Antibody recognition of zebrafish TBCC domain-containing protein 1

The target was TBCC domain-containing protein 1 (tbccd1) from Danio rerio, possibly a single domain of it.

Target sequence: PPGSRLVLMSQVCKQTLAKDSEKLNDVNIKLHRCSEAFIYLLSPLWSVTLDKCRNSTLVLGPVRTSVHIQSCENVRVVCVAGRLTIGGSFNCTIHSLTPTRPLLLPGNASLTLGPFHTQYPTLEDHMASAGLAVVPNLWNQPLLFGV

Starting antibody Fv: VH: QVQLVQSGAEVKKPGASVKVSCKASGYTFTRYAMNWMRQAPGQGLEWMGWIIPILGIATYADKFQGRVTFTLDTSISTAYMELSRLRSDDTAVYYCARDYGFTWEFDYWGQGTLVTVSS VL: DVVMTQSPLSLPVTLGQPASISCRSSQSLVHSDGNTYLHWYLQKPGQSPQLLIYKVSNRDSGVPDRFSGSGSGTDFTLKISRVEAEDVGVYYCMQGTYYPYTFGQGTKLEIK

Backbone model:
């Protein structure tokens, strides 16, 4: 069933990890303590958490529920997501398409938010699968919470 | 058919910059990373870094960090490599190569661009 | 950085005879995804390099079956069962598991 599985990707270091398999469809992803990594997950996903990652780049297929970025440093994220939450993170760049206001929790510094710019042949199908087709983009309307 | 066509040979003086182009055709430019390698005369191959067209995000080998810049013009399916503060030991043939599926299988290479740095 | 060491660096071979090239890495090339990103390239005289073998043992499209790759972990081998004149050039192993991605020094194959 959708959203019932968790895939943990821990301590990926100095590697490129690229997955576009249907086996990742509607899976919860946790990236933990990854460093100097390039991670491409080009499937429609249920949720994504980045925790304690540094010096890394993530490109995600559309995420139905939420992308949560916590305690990251020098990380670049490209995503389409239902919700985007960032906390405790330094010098990170997030390019997003999200129909909800990005939520900025305490502990952030030197964040750059930008619009989602990318396009690839299966992107529209993946966005529809995640329930994010034809939605407004609120990337530039962050909400500070708990500050 | 996949093709990577590079710009012509360059002669430069030490301290100058050079910008090499690599025009791609026959495939969806934004789906594949573009890599840059060089080969000094009579020497082996050296990886310089790569750029992901979908984001325009580049990664450079430490040796070249601060001197090399990779850019793209996706409207004409062209990648660029600019190397600054040239030294005589930068004399080499510079290659672009497409990365198949993020596996570092360089399945198509440009024809190479000779850059000669001499006083 | 992962150091890739090839042997021999020069390989004179009689036409029709087998050839073998060794490649050793300074650390295991097994990626966290289970694959081993060890590739072989051939650079013929005056040409750009061309992909020969990918992920240890898979021949690229159009590569003759006299070429085979094998190995695991840190030790890899490229074999040519019967050397032909068109096989002349410099052979490079390359690892794509850990950046910076690195090449071996090259093995120059020549016909005696």
């Amino acid at each position: 069933p959708p959203g019932s599985r968790l895939v943990l990707m821990s301590q990926v270091c100095k590697q490129t990890l690229a997955k576009d398999s249907e086996k990742l469809n509607d899976v919860n992803i946790k990236l933990h303590r990854c460093s100097e990594a390039f991670i491409y997950l080009l499937s429609p996903l249920w949720s994504v958490t980045l925790d304690k990652c540094r010096n890394s780049t993530l490109v995600l297929g559309p995420v139905r529920t939420s992308v949560h970025i916590q305690s990251c440093e020098n990380v670049r994220v490209v995503c389409v997501a239902g919700r985007l939450t960032i906390g405790g993170s330094f010098n990170c760049t997030i390019h997003s398409l999200t129909p909800t206001r990005p939520l900025l929790l305490p502990g952030n510094a030197s964040l750059t938010l930008g619009p989602f710019h990318t396009q690839y042949p299966t992107l529209e199908d993946h966005m529809a699968s995640a329930g994010l087709a034809v939605v407004p983009n609120l990337w530039n309307q962050p909400l500070l919470f708990g500050v | 058919q996949v093709q990577l066509v590079q710009s012509g040979a360059e002669v430069k003086k030490p301290g100058a910059s050079v910008k090499v182009s690599c025009k791609a055709s026959g495939y969806t430019f934004t789906r594949y990373a573009m890599n840059w390698m060089r080969q000094a005369p009579g020497q082996g191959l050296e990886w310089m870094g790569w750029i992901i067209p979908i984001l325009g995000i580049a990664t450079y080998a430490d040796k070249f960090q601060g001197r090399v810049t990779f850019t793209l013009d996706t409207s004409i399916s062209t990648a660029y490599m600019e190397l600054s503060r040239l030294r005589s030991d930068d004399t080499a043939v510079y290659y672009c190569a497409r990365d198949y599926g993020f596996t570092w299988e360089f399945d198509y290479w440009g024809q190479g661009t000779l850059v000669t740095v001499s006083s | 950085d992962v150091v890739m060491t090839q042997s021999p660096l020069s390989l004179p071979v009689t036409l029709g005879q087998p050839a073998s090239i060794s490649c050793r890495s300074s650390q295991s090339l097994v990626h966290s995804d289970g694959n081993t990103y060890l590739h072989w390239y051939l650079q013929k005289p005056g040409q750009s390099p061309q992909l020969l073998i990918y992920k240890v043992s898979n021949r690229d499209s159009g590569v003759p079956d006299r070429f085979s790759g094998s190995g695991s972990g840190t030790d890899f081998t490229l074999k040519i069962s019967r050397v032909e004149a068109e096989d002349v050039g410099v052979y490079y192993c390359m690892q794509g598991t850990y950046y910076p991605y690195t090449f071996g020094q090259g093995t120059k194959l020549e016909i005696k």

The site comprised strands bearing target Thr16, Leu17, Phe38, Tyr40 and Val59, and loops bearing Lys14, Gln15, Leu42, Thr118 and Pro121. Residues are numbered sequentially along each chain, without an antibody numbering scheme. All structures and outcomes described here are computed predictions, unverified by measurement.

Mutant 1. Heavy-chain Ile52→Asn/Ala58→Thr altered CDR-H2, where Ile52 lay against target Phe38 and Tyr40 and Ala58 made no lasting contact. The sequence containing these mutations was predicted to bind about as tightly as the start, which remained the running best. Asn52 and Thr58 only grazed target Tyr40 and Phe38, respectively, and heavy-chain Leu55 left target Val59. The isoleucine's packing seemed dispensable.

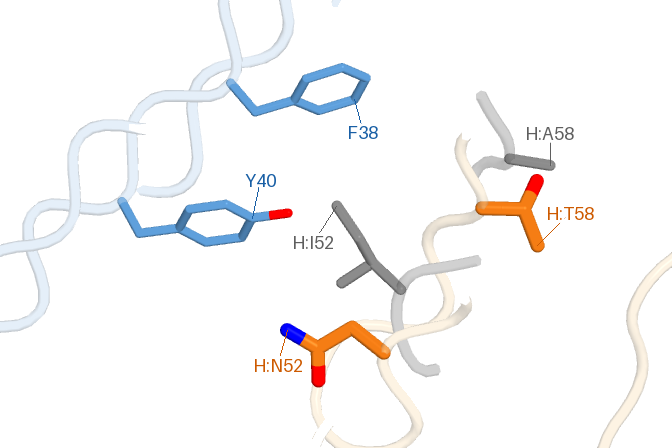
Heavy-chain Ile52→Asn/Ala58→Thr beside target Phe38 and Tyr40, with old side chains gray, new ones orange and target residues blue. Dashes in these pictures mark polar contacts in a single prediction; the text counts only contacts that most of the models share.

Mutant 2. Heavy-chain Ile52→Ser/Leu55→Phe/Ala58→Thr changed the same positions and the leucine touching target Val59. Computed binding was essentially unaltered, and the starting design was retained. Phe55 reached target Thr118 as well as Val59, Ser52 lost contact, and Thr58 brushed target Phe38. The larger ring may have offset the lost isoleucine.

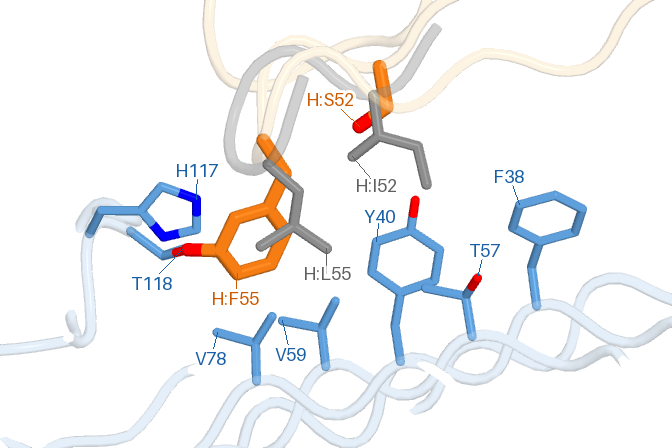
Heavy-chain Ile52→Ser/Leu55→Phe with target Phe38, Tyr40, Val59 and Thr118.

Mutant 3. Heavy-chain Arg31→Ser/Phe102→Leu replaced a CDR-H1 arginine resting on target Pro121 and a CDR-H3 ring against target Ala18 and Tyr40. The variant behaved in the model as a compromised binder and was dropped. It could not be placed reliably, but shrinking either side chain could have cost packing.

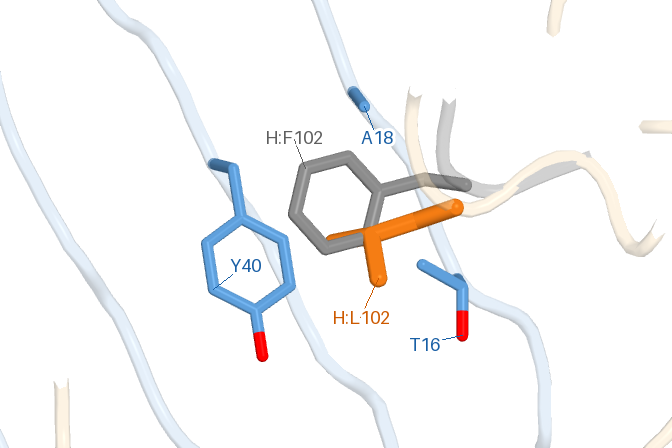
Heavy-chain Phe102→Leu with target Thr16, Ala18 and Tyr40.

Mutant 4. Heavy-chain Ala33→Tyr/Tyr100→Ser changed CDR-H1 and CDR-H3 residues that lacked stable target contacts. For the modelled complex, this was an affinity-reducing change, and it was discarded. The binding geometry was uncertain, so contacts offered no explanation; redistributing bulk may have disturbed the loops.

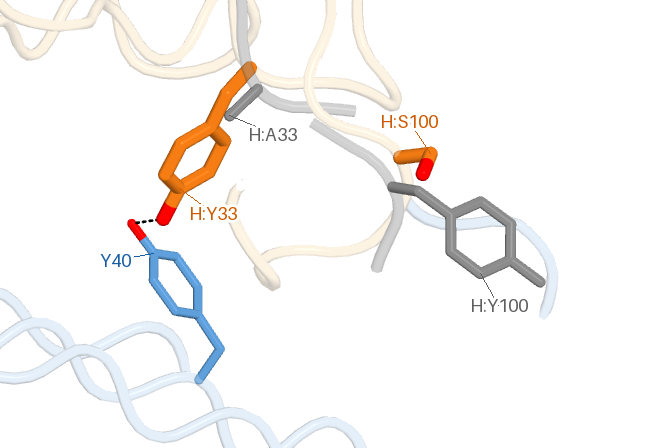
Heavy-chain Ala33→Tyr/Tyr100→Ser with target Tyr40.

Mutant 5. Heavy-chain Ile52→Ser/Leu55→Phe/Ala58→Thr/Thr103→Lys revisited the contacts with target Phe38, Tyr40 and Val59 and replaced a noncontacting CDR-H3 threonine. With these mutations, the binder was expected to bind more tightly, and it became the running best. Phe55 met target Val59, Val78 and Thr118, and heavy-chain Ile57 met target Thr57. Light-chain Tyr99 gained contact with target Gln15 and took over hydrogen bonding to target Thr16 from light-chain Tyr101. Only Lys103 distinguished this design from mutant 2, so it accounted for the gain in this background. Having no lasting target contact, it presumably acted indirectly.

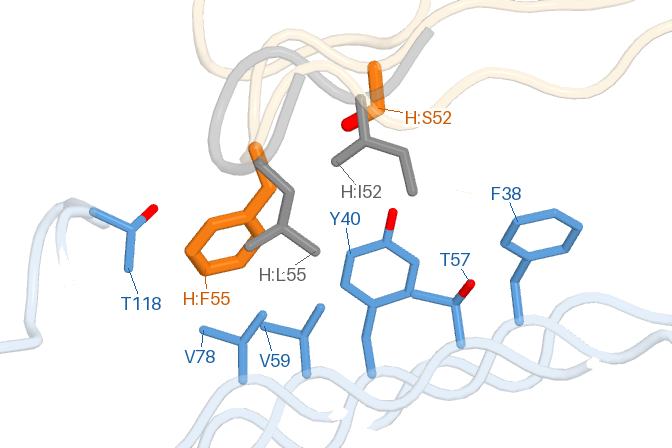
Heavy-chain Ile52→Ser/Leu55→Phe with target Tyr40, Val59, Val78 and Thr118.

Mutant 6. Heavy-chain Thr58→Phe/Thr59→Ser accompanied light-chain His31→Ser/Tyr98→His. Both threonines bordered target Phe38, and Tyr98 touched target Gln15. His31 lay against target Gln15 and Leu17 and hydrogen-bonded to the Thr16 backbone. The resulting sequence was predicted to bind far more loosely and was rejected. No dependable pose emerged. Losing the histidine's contacts was a plausible cause, though not separable from the others.

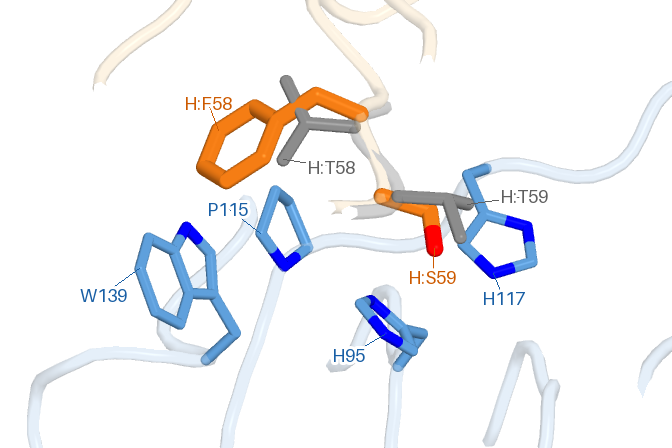
Heavy-chain Thr58→Phe/Thr59→Ser with target His95, Pro115, His117 and Trp139, the old binder superimposed on the new pose.

Mutant 7. Heavy-chain Gly101→Arg/Lys103→Thr changed CDR-H3 residues with no persistent target contact. Computed binding was much weaker, and the running best stood. The mutant's placement was unresolved. Besides removing the helpful lysine, it may have crowded the loop by putting arginine in glycine's place.

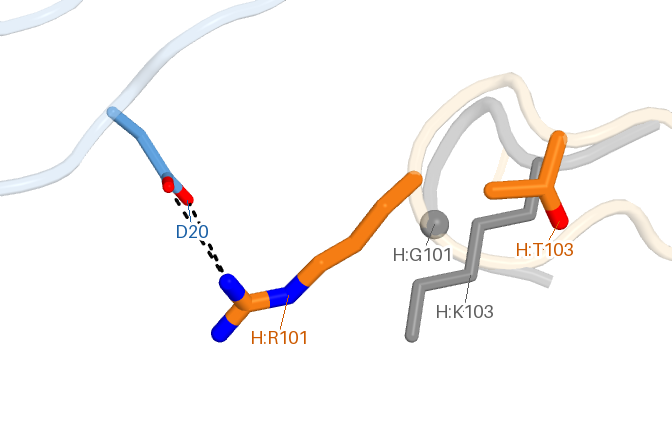
Heavy-chain Gly101→Arg/Lys103→Thr with target Asp20.

Mutant 8. Heavy-chain Lys103→Thr joined light-chain Ser32→Thr/Tyr101→Trp. Lys103 had no stable contact, Ser32 hydrogen-bonded to target Gln15, and Tyr101 skimmed target Thr16. The variant was modelled as a poorer binder and set aside. Thr32 kept the hydrogen bond and added contact with target Val12, while Trp101 remained marginal. These contacts did not explain the decline, which may have reflected losing Lys103.

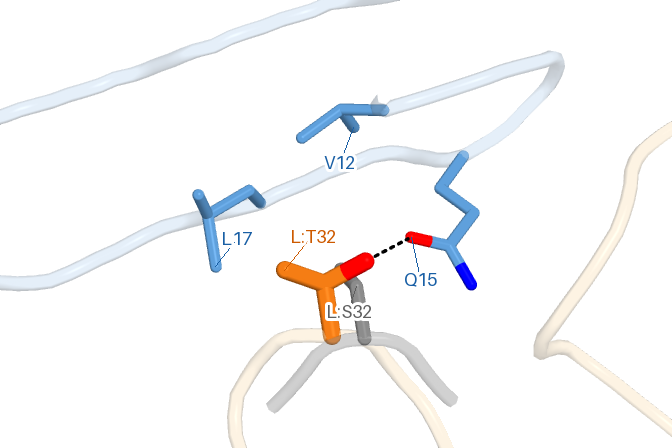
Light-chain Ser32→Thr with target Val12, Gln15 and Leu17.

Mutant 9. Heavy-chain Ile54→Tyr/Ile57→Thr/Thr58→Glu/Thr59→Lys came with light-chain Asn35→Lys, at a noncontacting position. Ile54 touched target Tyr40, Ile57 touched target Phe38 and Thr57, and heavy-chain Thr58 and Thr59 bordered target Phe38. For the complex, this was a predicted affinity-enhancing change, and it became the running best. Heavy-chain Thr57 hydrogen-bonded to target Tyr40, Tyr54 met target Tyr120 and Pro121, and Lys59 lay against target Phe38. Heavy-chain Phe102 shifted from target Ala18 to Thr16. A polar partner for the Tyr40 hydroxyl may have helped, but no mutation was tested alone.

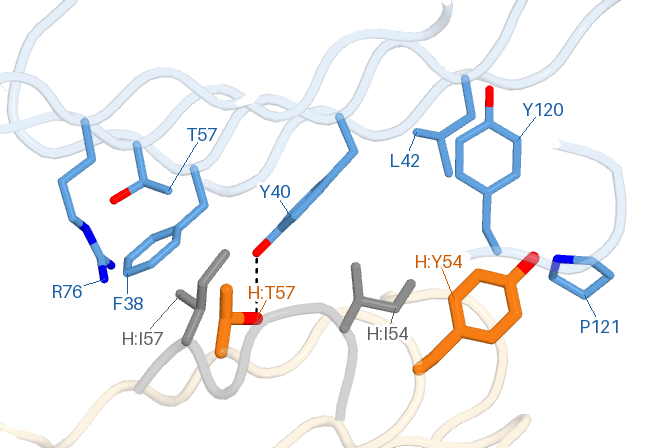
Heavy-chain Ile54→Tyr/Ile57→Thr with target Phe38, Tyr40, Tyr120 and Pro121.

Mutant 10. Heavy-chain Tyr54→Ile/Phe102→Tyr altered one ring touching target Tyr120 and Pro121 and another touching target Thr16 and Tyr40. With this pair, the binder was expected to bind about as tightly, and neither was kept. Ile54 retained target Tyr120, Tyr102 moved to target Ala18, and light-chain Tyr98 regained target Gln15. Either aromatic residue appeared acceptable at heavy-chain position 102.

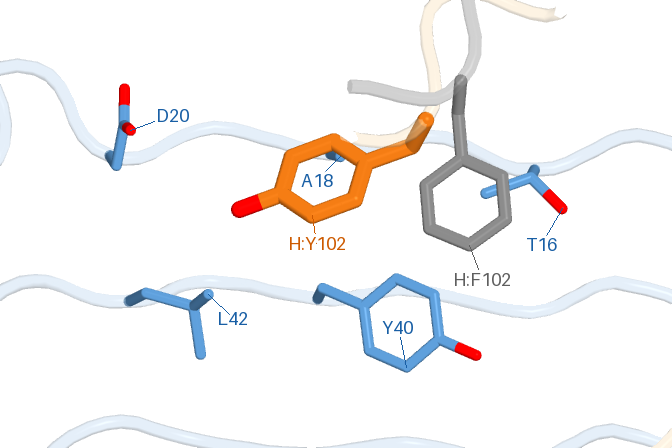
Heavy-chain Phe102→Tyr with target Thr16, Ala18 and Tyr40.

Mutant 11. Heavy-chain Phe102→Asn and light-chain Asp33→Ser replaced the ring against target Thr16 and Tyr40 and an aspartate grazing target Leu17 and Lys19. The sequence containing both bound far more loosely in the prediction and was discarded. Its pose was unreliable. Together with mutant 3, it suggested that this strand surface preferred a broad aromatic partner.

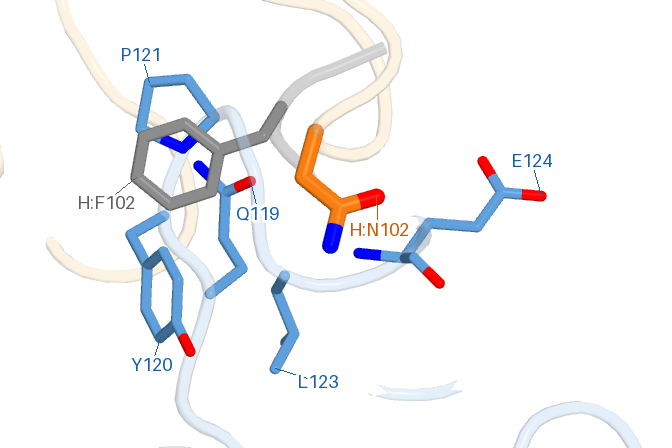
Heavy-chain Phe102→Asn with target Gln119, Tyr120 and Pro121, the old binder superimposed on the new pose.

Mutant 12. In heavy-chain Ala33→Val/Tyr54→Ile/Lys103→Arg, only the tyrosine had steady contacts, with target Tyr120 and Pro121. Computed binding was roughly unaltered, leaving the running best in place. Ile54 merely brushed target Thr118 through Tyr120, and neither Val33 nor Arg103 engaged the target. Arginine may have substituted for lysine by preserving the charge.

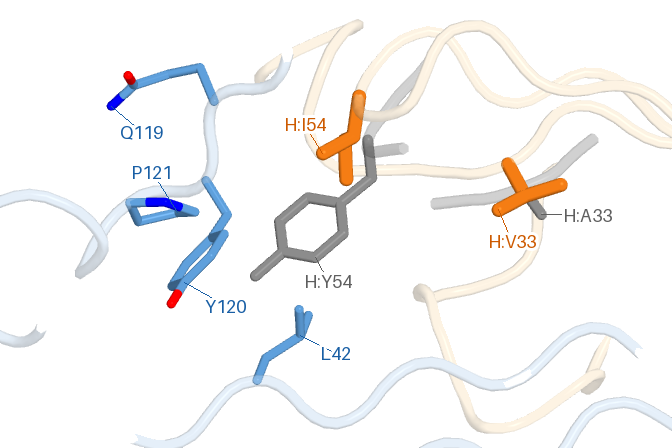
Heavy-chain Ala33→Val/Tyr54→Ile with target Gln119, Tyr120 and Pro121.

Mutant 13. Heavy-chain Tyr54→Ile and light-chain Asp33→Glu changed that same tyrosine and the aspartate near target Leu17 and Lys19. For the modelled complex, the change was approximately affinity-neutral and was not adopted. Ile54 touched target Tyr120, and the longer Glu33 settled against target Leu17. Light-chain Thr97 lost its backbone hydrogen bond to target Gln15, perhaps cancelling any gain.

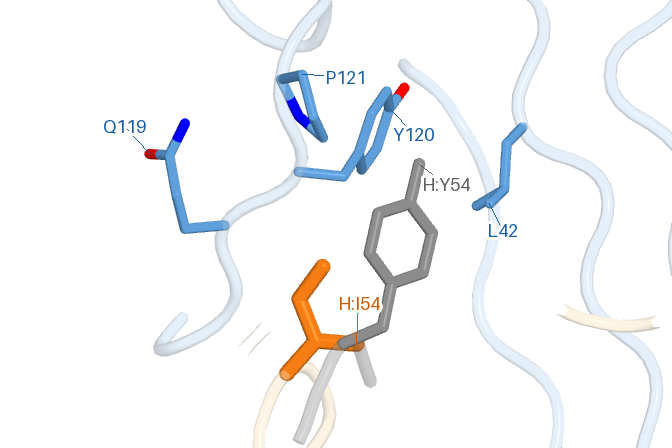
Heavy-chain Tyr54→Ile with target Leu42, Tyr120 and Pro121.

Mutant 14. Heavy-chain Ala33→Val/Tyr54→Ile/Gly101→Ser replaced the ring on target Tyr120 and Pro121 along with a noncontacting alanine and glycine. With these mutations, the binder was expected to bind more tightly, and it became the running best. Ile54 only skimmed target Thr118 and Gln119, while Val33 and Ser101 made no stable contact. Comparison with mutant 12 pointed toward Ser101, perhaps through stiffening of CDR-H3, although position 103 also differed.

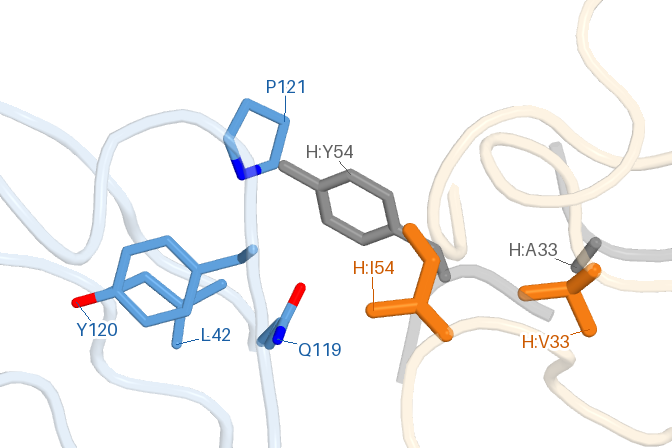
Heavy-chain Ala33→Val/Tyr54→Ile with target Leu42, Gln119, Tyr120 and Pro121.

Mutant 15. Heavy-chain Lys59→Met and light-chain Ser32→His replaced a lysine against target Phe38 and a serine whose backbone and side chain hydrogen-bonded to target Gln15. The variant was predicted to be a severely compromised binder and was rejected. No trustworthy pose was found. Histidine may have been too bulky beside Gln15, or the lysine's charge may have mattered.

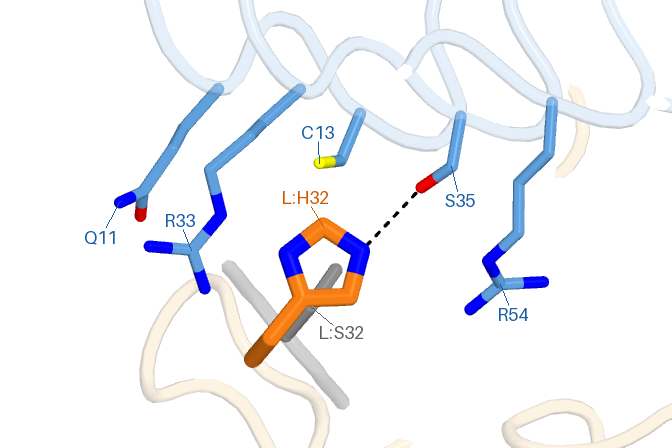
Light-chain Ser32→His with target Gln11, Cys13 and Arg33, the old binder superimposed on the new pose.

Mutant 14 was the best design, with far better predicted binding than the start and an interface modelled with moderate confidence. It carried heavy-chain Ala33→Val/Ile52→Ser/Leu55→Phe/Ile57→Thr/Ala58→Glu/Thr59→Lys/Gly101→Ser/Thr103→Lys and light-chain Asn35→Lys.

Final sequence: VH: QVQLVQSGAEVKKPGASVKVSCKASGYTFTRYVMNWMRQAPGQGLEWMGWISPIFGTEKYADKFQGRVTFTLDTSISTAYMELSRLRSDDTAVYYCARDYSFKWEFDYWGQGTLVTVSS VL: DVVMTQSPLSLPVTLGQPASISCRSSQSLVHSDGKTYLHWYLQKPGQSPQLLIYKVSNRDSGVPDRFSGSGSGTDFTLKISRVEAEDVGVYYCMQGTYYPYTFGQGTKLEIK

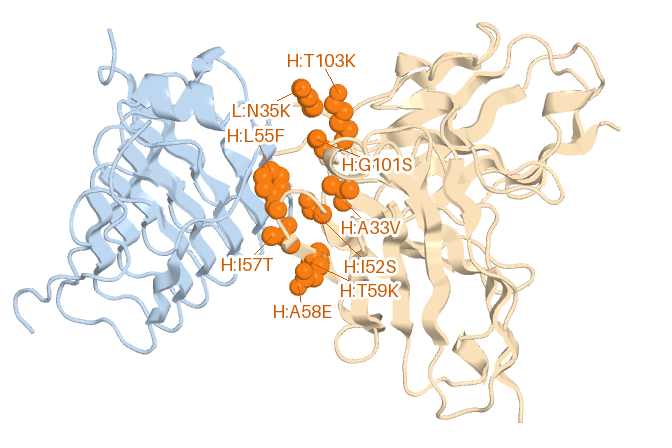
The final complex, with the target pale blue, the binder pale orange and side chains differing from the start as orange spheres.

The predictions favored aromatic packing across the target's strands: heavy-chain Trp50 on target Phe38, heavy-chain Phe55 among target Tyr40, Leu42, Val59 and Thr118, and heavy-chain Phe102 and Trp104 around target Thr16. Alongside these, heavy-chain Thr57 offered a hydrogen bond to target Tyr40, and heavy-chain Lys59 laid a long side chain against target Phe38. Light-chain His31, Ser32, Thr97 and Tyr99 held target Lys14 through Thr16 by hydrogen bonds.

Away from direct contact, the predictions favored a positive charge at heavy-chain position 103 and small residues at 33 and 101. At the interface's edge, heavy-chain position 54 accepted isoleucine or tyrosine. The changes to avoid, each seen only in combination, were nonaromatic residues at heavy-chain 102, large ones at heavy-chain 33 or 101 or light-chain 32, and removal of light-chain His31.